The target is SufE, a bacterial protein that helps assemble iron-sulfur clusters. Its sequence: MEETISRYKEDFDLFPTANDKLEYIFDLGKKHTTLPEEEKNDETFVEGCASAAWLVGKCKDGRLVLRGEGTSEMAKGMLTLLLDIFNNRTPDEILTFDPEKLHEMGVIELLSPVRQQSLEAFLNKVYAYAKRCKEKEIPNES

The site considered here is made mostly of helices, with adjoining loops, and mixes nonpolar, polar and charged side chains. The binder is an antibody Fv, and the starting design has no reliably predicted position on the target. Its sequence: VH: EVKLEESGGGLVQPGGSMKLSCVASGFTSKVVFINWVRQSPEKGLEWVAEIQTWYSPEVTYYAESVKGRFTISSDKSKRSVYLQMNNLRAEDTGIYFCSLLQNRVLYWGQGTLVTVSS VL: QAVVTQESALTTSPGETVTLTCRSSTGFDSDIDDLNWVQEKPDHLFTGLIGGINKRAPGVPARFSGSLIGDKAALTITGAQTDDEAIYFCALYYGNSWVFGGGTKLTVL

Co-folded model of the target and the binder:
């Protein structure tokens, strides 16, 4: 997780202005994928996001596998970045992660208040999936 | 049920100082954006300052008209935000509100009156 | 510097549909802009009505709705009531600050 954050910090540090850094986030969104319609429901909905977004988490071989869909261009970019950090990690890696470390990338504080609160909503959803995966009472094997 | 309660307003002479307080409760987000906004008959609603409390150190922004004179701060253990106002001017007279952004909506307190007059 | 412009006054009647508008000199991006509608009643009672495009605050009646109409944000009151008489402010988050319009005085006769 921290190595991925450090790599993104190096990437964002190449851009001198806030607008350039935000443009890089939009470019990350070009890799954004979608979810099948049956996976977009009340269980996968990310409550509290500025635009509609869904996150699917499944436990596979002791790791949380995450997939998501966003509907705005900013959400698509941020989701791509956040999935790169959090996907395929152990529950303990996720649950012991200090969310303040995301600020080391130098981009979170550039987001509007609504987008920063959307990030919190995403993190809460990831932590809920990670907690279920750790307890092994949920489908954790495919 | 977000609740905001301002206090600390009153009468002060030009050049004086005053500290406003805002107690906030009932919000569910850890990512908290709290603003001071003032109202006067001549200028209507005017944003004064913002504090973003989930950062360490906290992030603050100020209106140009108050930079260098006003300081916004917080005490998370008391669920409180403060506005220290120094070198007050007649133009600072107004009703001061704290406002909290939650789920895209601004929540407001009842306001506290600040009068800067000789 | 963003400038937010609103009608200074509008008059309607009980049961009518009325639309208040808000324009920003910077334009609006419906996906990312943080735009609020705020109601002021006597004495200086401020209530947040709408955030974003059309998200009503908890407890706000369904007759209040928000939208974008062309290059303007709109607050629509469907079936206005006499106690909807108030001043309505449009608030835009821009450049790490809130920018307020001058407010629209709505009279319900």
């Amino acid at each position: 997780m921290e190595e991925t954050i450090s790599r993104y910090k190096e990437d964002f540090d190449l851009f001198p202005t806030a607008n350039d850094k935000l443009e890089y986030i939009f470019d990350l969104g070009k890799k954004h994928t979608t979810l099948p319609e049956e996976e977009k429901n009340d269980e996968t909905f990310v409550e509290g996001c500025a635009s509609a977004a869904w996150l699917v988490g499944k436990c596979k071989d002791g790791r949380l596998v995450l997939r998501g869909e966003g509907t705005s261009e900013m959400a698509k970019g941020m989701l791509t970045l956040l999935l790169d950090i959090f996907n395929n990690r152990t529950p303990d890696e996720i649950l012991t992660f200090d969310p303040e470390k995301l600020h080391e990338m130098g981009v979170i504080e550039l987001l509007s208040p609504v987008r920063q609160q959307s990030l919190e909503a995403f993190l809460n959803k990831v932590y809920a999936y990670a907690k279920r995966c750790k307890e092994k009472e949920i489908p954790n094997e495919s | 049920e977000v609740k905001l309660e301002e206090s600390g307003g009153g009468l002060v002479q030009p050049g004086g100082s005053m500290k406003l307080s805002c107690v906030a409760s009932g919000f569910t987000s850890k990512v908290v954006f709290i603003n001071w906004v003032r109202q006067s008959p001549e200028k209507g609603l005017e944003w004064v300052a913002e504090i973003q409390t989930w950062y360490s150190p906290e992030v603050t922004y100020y209106a140009e008209s108050v930079k260098g004179r006003f300081t916004i701060s917080s005490d998370k253990s008391k669920r409180s935000v403060y506005l220290q106002m120094n070198n007050l001017r007649a133009e600072d007279t107004g009703i001061y509100f704290c406002s909290l952004l939650q789920n895209r909506v601004l929540y407001w307190g009842q306001g506290t009156l600040v009068t800067v007059s000789s | 510097q963003a400038v937010v412009t609103q009608e200074s006054a509008l008059t309607t009647s009980p049961g009518e549909t009325v639309t208040l508008t808000c324009r920003s000199s910077t334009g609006f991006d419906s996906d990312i802009d943080d735009l609020n509608w705020v109601q002021e009643k006597p004495d200086h009672l401020f209530t947040g009505l709408i955030g974003g495009i059309n998200k009503r605050a908890p407890g706000v009646p369904a007759r209040f709705s928000g939208s974008l109409i062309g290059d303007k944000a709109a607050l629509t009151i469907t079936g206005a009531q006499t106690d909807d008489e108030a001043i309505y402010f449009c608030a835009l988050y821009y450049g790490n600050s809130w920018v307020f319009g001058g407010g629209t005085k709505l009279t319900v006769l």

Binder residues carry the prefix H: for the heavy chain or L: for the light chain, and target residues have none. Numbering runs sequentially along each chain and follows no antibody scheme. All structures and effects on binding here are a model's plausible guesses, and none has been measured.

What does H:L101R, in CDR-H3, do to the starting design?

Result: H:L101R is predicted to be harmful. A nonpolar leucine becomes a long, positively charged arginine, but neither version settles convincingly on SufE, so contacts cannot explain the difference. The starting design remains the running best.

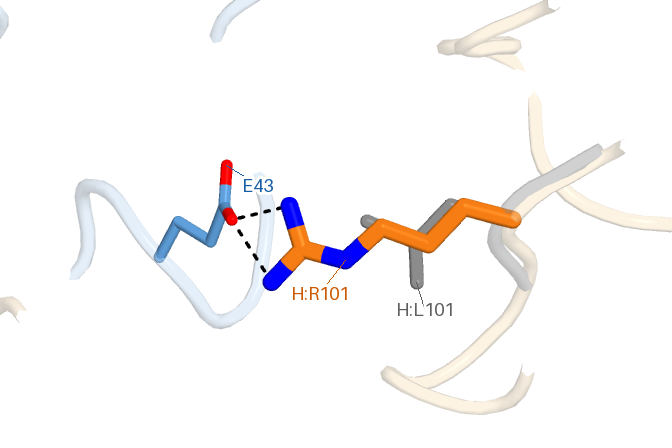
H:L101R is shown near target E43, with the old binder laid onto the new pose, the old side chain gray, the new one orange and the target blue. Dashes in these pictures mark polar contacts in a single prediction; the text follows the consensus of the predictions, so the two can differ.

How does L:D33E, in CDR-L1, compare with the starting design?

Result: L:D33E comes out far ahead in the prediction and is carried forward. The binder now has a defined position, in which L:E33 lies against A50 and V114 and forms a salt bridge with R115. Glutamate keeps the charge of aspartate and adds a methylene group, which may give it the reach to meet the arginine while touching the nonpolar residues nearby.

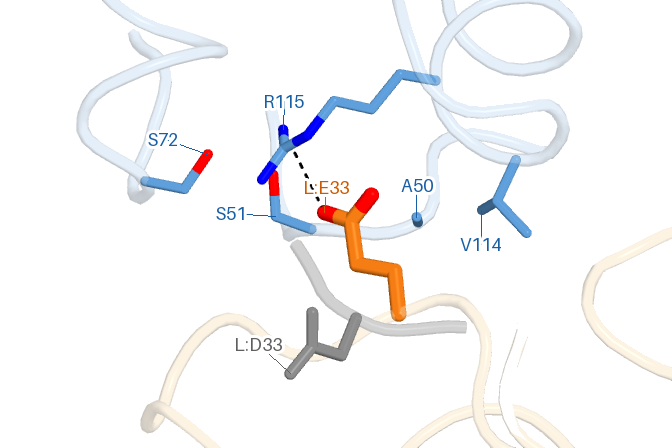
L:D33E is shown with target A50, S51, S72, V114 and R115, the old binder laid onto the new pose.

What happens when H:S56K puts a lysine into CDR-H2?

Result: H:S56K is predicted to be harmless but no help, and the running best is unchanged. Neither serine nor lysine holds a lasting contact with SufE here, which probably explains the indifference. Elsewhere, L:D34 loses its hydrogen bond to the V114 backbone at no evident cost.

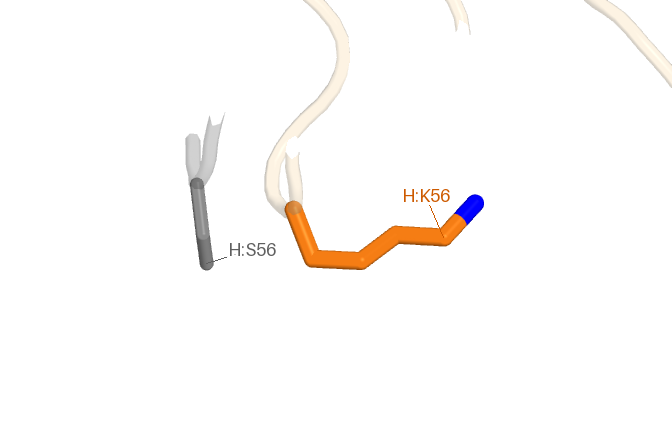
H:S56K is shown with no target residue close enough to be drawn.

What is the effect of L:D34N, which removes a charge from CDR-L1?

Result: L:D34N is computed to be neutral and is not kept. The aspartate hydrogen-bonds to S112 and the V114 backbone and rests against V114, whereas the asparagine has no stable contact. Meanwhile L:D31 gains a salt bridge with R115, which may offset the loss.

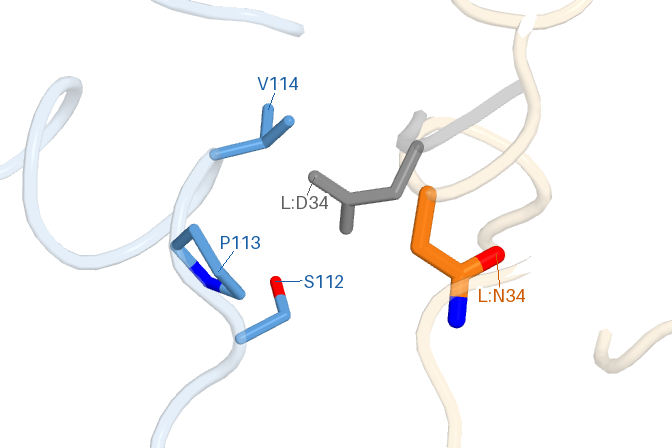
L:D34N is shown beside target S112, P113 and V114.

How does a candidate with H:L101H in CDR-H3 fare?

Result: The calculation disfavors H:L101H, so leucine stays. Leucine sits against P113 and V114 while its backbone hydrogen-bonds to Q117. Histidine keeps P113 and the backbone bond and adds a side-chain hydrogen bond to Q117, but gives up V114. Contacts of H:W54 with H103, L:E33 with A50 and L:D34 with S112 also disappear. The added hydrogen bond seems a poor trade for the fit of leucine against this nonpolar patch.

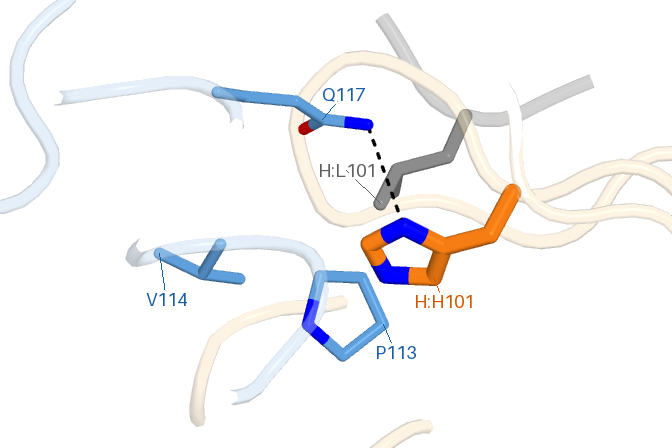
H:L101H is shown with target P113, V114 and Q117.

What does H:S29K change in CDR-H1?

Result: H:S29K is expected to reduce affinity and is dropped. Serine hydrogen-bonds to E120. Lysine lies along Q117 and E120 and bonds to the Q117 backbone, yet forms no salt bridge with the glutamate. H:Y55 gains a hydrogen bond to the E109 backbone, while H:V31 loses contact with Q116. A short hydroxyl side chain apparently suits E120 better here than a long one of opposite charge.

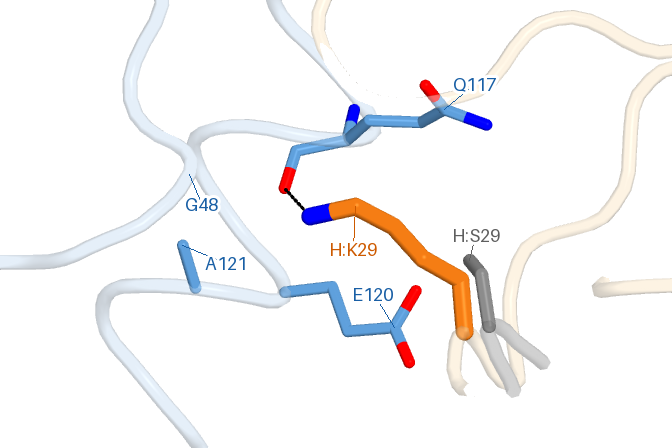
H:S29K is shown among target G48, Q117, E120 and A121.

What follows from H:L101N in CDR-H3?

Result: H:L101N is computed to be strongly unfavorable, and the running best stands. With leucine, this position touches P113, V114 and Q117; with asparagine, the model can no longer place the binder reliably. Arginine, histidine and asparagine all trail leucine, which suggests that the position needs a nonpolar side chain.

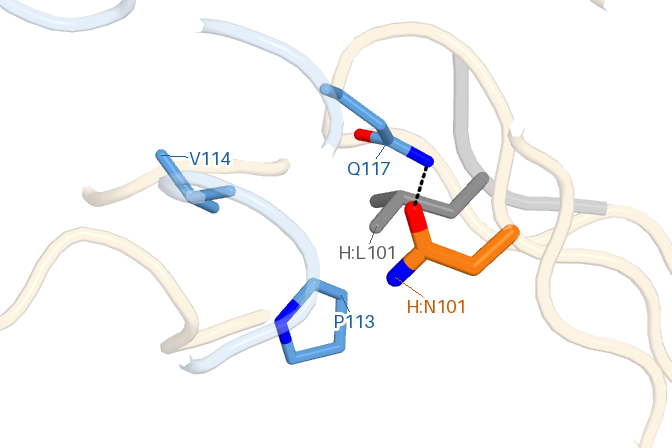
H:L101N is shown with target P113, V114 and Q117.

How does H:R104F, an aromatic ring in place of a charge in CDR-H3, compare?

Result: H:R104F comes out about level in the prediction and is not adopted. Arginine touches A50 and V114 and hydrogen-bonds to the A50 backbone. Phenylalanine cannot make that bond, but touches both residues and C49 as well. In the light chain, the L:S30 backbone bonds to R115, and L:D31 meets F26 and bonds to the M74 backbone, while L:E33 parts from A50 and V114. Gains and losses may simply cancel.

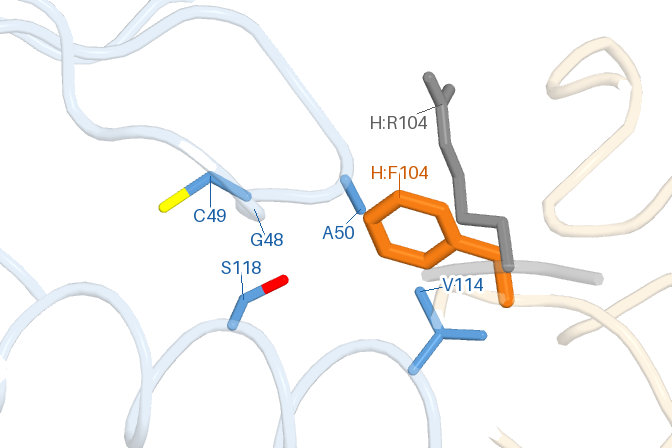
H:R104F is shown with target G48, C49, A50, V114 and S118.

What happens when H:Y55S takes an aromatic ring out of CDR-H2?

Result: H:Y55S is expected to leave affinity about the same, and tyrosine stays. Tyrosine rests against H103 and E109 and hydrogen-bonds to Q116, whereas serine only grazes E100 and H103. Its neighbors may compensate, as H:W54 reaches L123 and the H:S56 backbone bonds to E100. Farther away, L:D34 loses its contacts with V114.

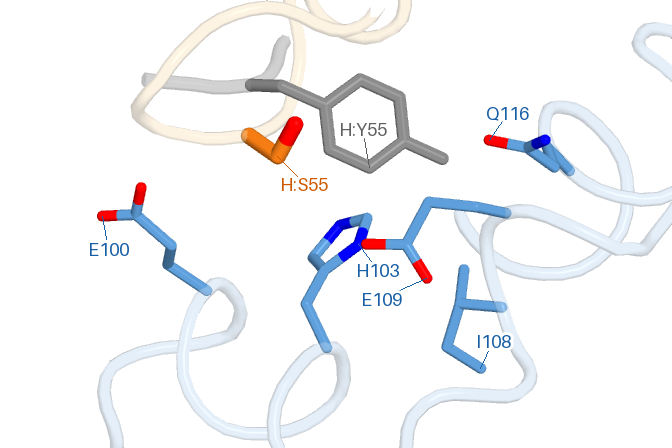
H:Y55S is shown with target E100, H103, I108, E109 and Q116.

What does H:R104Q do in CDR-H3?

Result: H:R104Q is favored by the calculation, making L:D33E/H:R104Q the running best. Glutamine stays against A50 and V114 without arginine's hydrogen bond to the A50 backbone. No contact is gained, so the contacts do not explain the improvement. Removing the charge is unlikely to be the whole reason, since phenylalanine does that too without benefit; a smaller neutral side chain may just fit more easily.

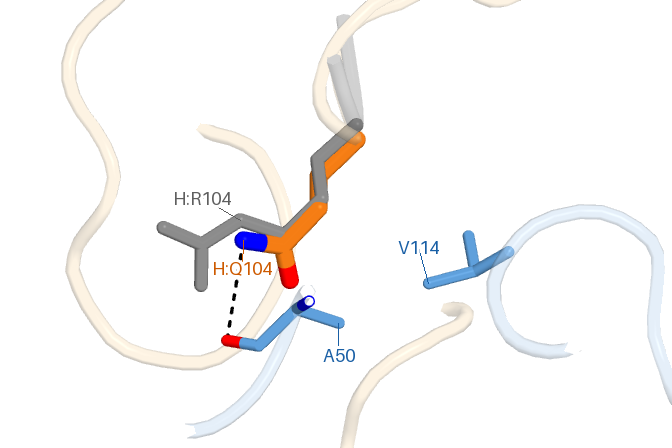
H:R104Q is shown next to target A50 and V114.

How does H:S56K in CDR-H2 behave on this new background?

Result: H:S56K is again computed to be neutral and is left out. Serine only brushes E100, while the lysine residue hydrogen-bonds to it through its backbone. The positive side chain forms no salt bridge, so it seems to add little of its own.

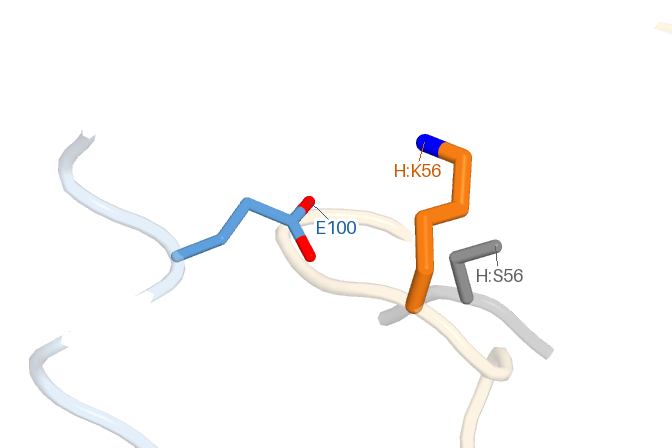
H:S56K is shown with target E100.

What comes of H:P57T, one position along in CDR-H2?

Result: H:P57T is expected to enhance affinity greatly and joins the running best. Proline has no consistent contact, whereas threonine hydrogen-bonds to E100 through both backbone and side chain and leans on H103. Proline lacks a backbone NH and a hydroxyl, and threonine offers both to the carboxylate, a likely source of the gain. The loop may also be freer to adjust: H:W54 now touches P99 and E100 and bonds to the P99 backbone. The gain comes even though H:Y55 loses its contacts with H103 and Q116, and H:V31 its backbone bond to E120.

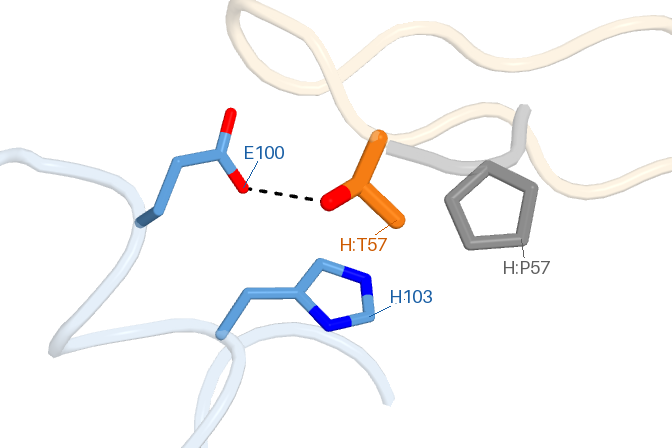
H:P57T is shown with target E100 and H103, the old binder laid onto the new pose.

How does CDR-L1 take the larger side chain of L:D34Y?

Result: The calculation neither favors nor disfavors L:D34Y, so aspartate remains. Aspartate hydrogen-bonds to S112 and touches V114. Tyrosine merely rests against S112, and H:L101 loses its contact with V114. Together with the asparagine result, this suggests that the particular contacts of L:D34 are dispensable.

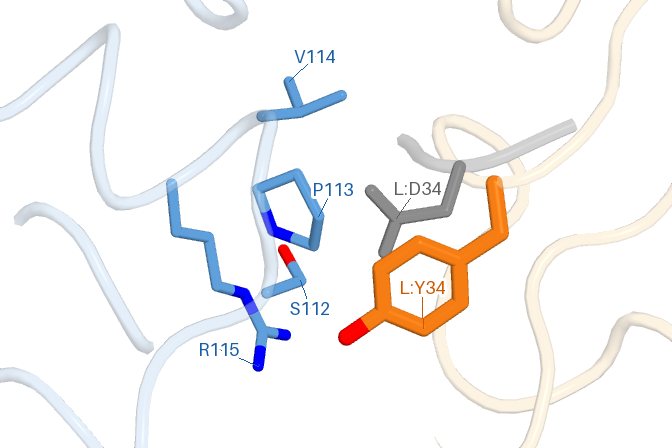
L:D34Y is shown with target S112, P113, V114 and R115.

What happens when H:S56G removes a side chain from CDR-H2?

Result: H:S56G is predicted to be harmless, with no advantage, and is not kept. In the running best, serine bonds to E100 through both backbone and hydroxyl, while glycine hardly reaches it. H:W54 also loses E100, and H:Y55 gains a contact with L123. The serine's bonds may matter little because H:T57 engages the same glutamate.

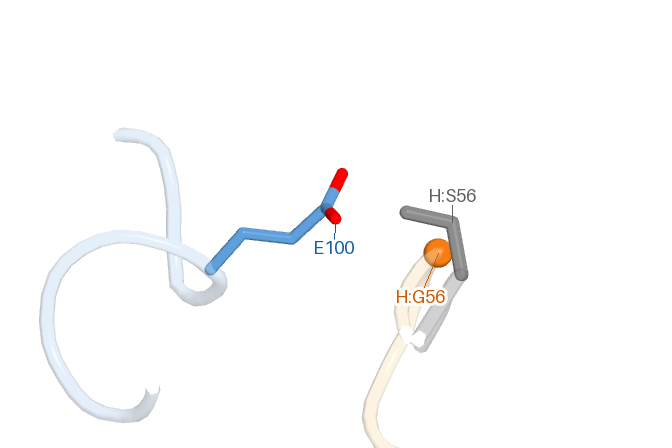
H:S56G is shown beside target E100.

The best design overall is L:D33E/H:R104Q/H:P57T, which comes out far ahead of the start in the prediction and has a confidently modelled interface. Its sequence: VH: EVKLEESGGGLVQPGGSMKLSCVASGFTSKVVFINWVRQSPEKGLEWVAEIQTWYSTEVTYYAESVKGRFTISSDKSKRSVYLQMNNLRAEDTGIYFCSLLQNQVLYWGQGTLVTVSS VL: QAVVTQESALTTSPGETVTLTCRSSTGFDSDIEDLNWVQEKPDHLFTGLIGGINKRAPGVPARFSGSLIGDKAALTITGAQTDDEAIYFCALYYGNSWVFGGGTKLTVL

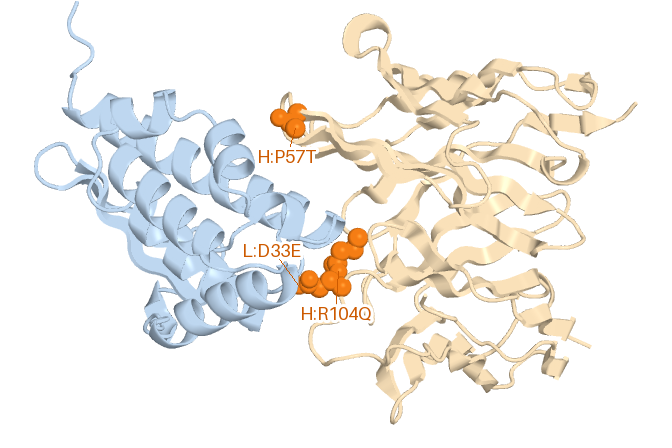
The whole final complex is shown with the target pale blue, the binder pale orange and the side chains that differ from the start as orange spheres.

Against SufE, the predictions favor nonpolar packing combined with well-placed partners for the target's charges. Around A50 and P113 to R115, they favor glutamate at L:33 to reach R115, leucine at H:101 to cover P113 and V114, and glutamine over arginine or phenylalanine at H:104. At E100, they favor threonine at H:57, which can hydrogen-bond through both backbone and side chain, and at E120, a small serine at H:29. In the model, H:W54 lies across a broad surface including P99, L102, I108, L119 and L123, while H:V31 and H:F33 cover Q116 and Q117, although no candidate tests these positions.

The predictions argue against polar or charged replacements at H:101, lysine at H:29, the shorter aspartate at L:33 and proline at H:57. They are indifferent to the edits tried at H:55, H:56 and L:34, so a contact gained or lost is not enough by itself to forecast a change in predicted affinity.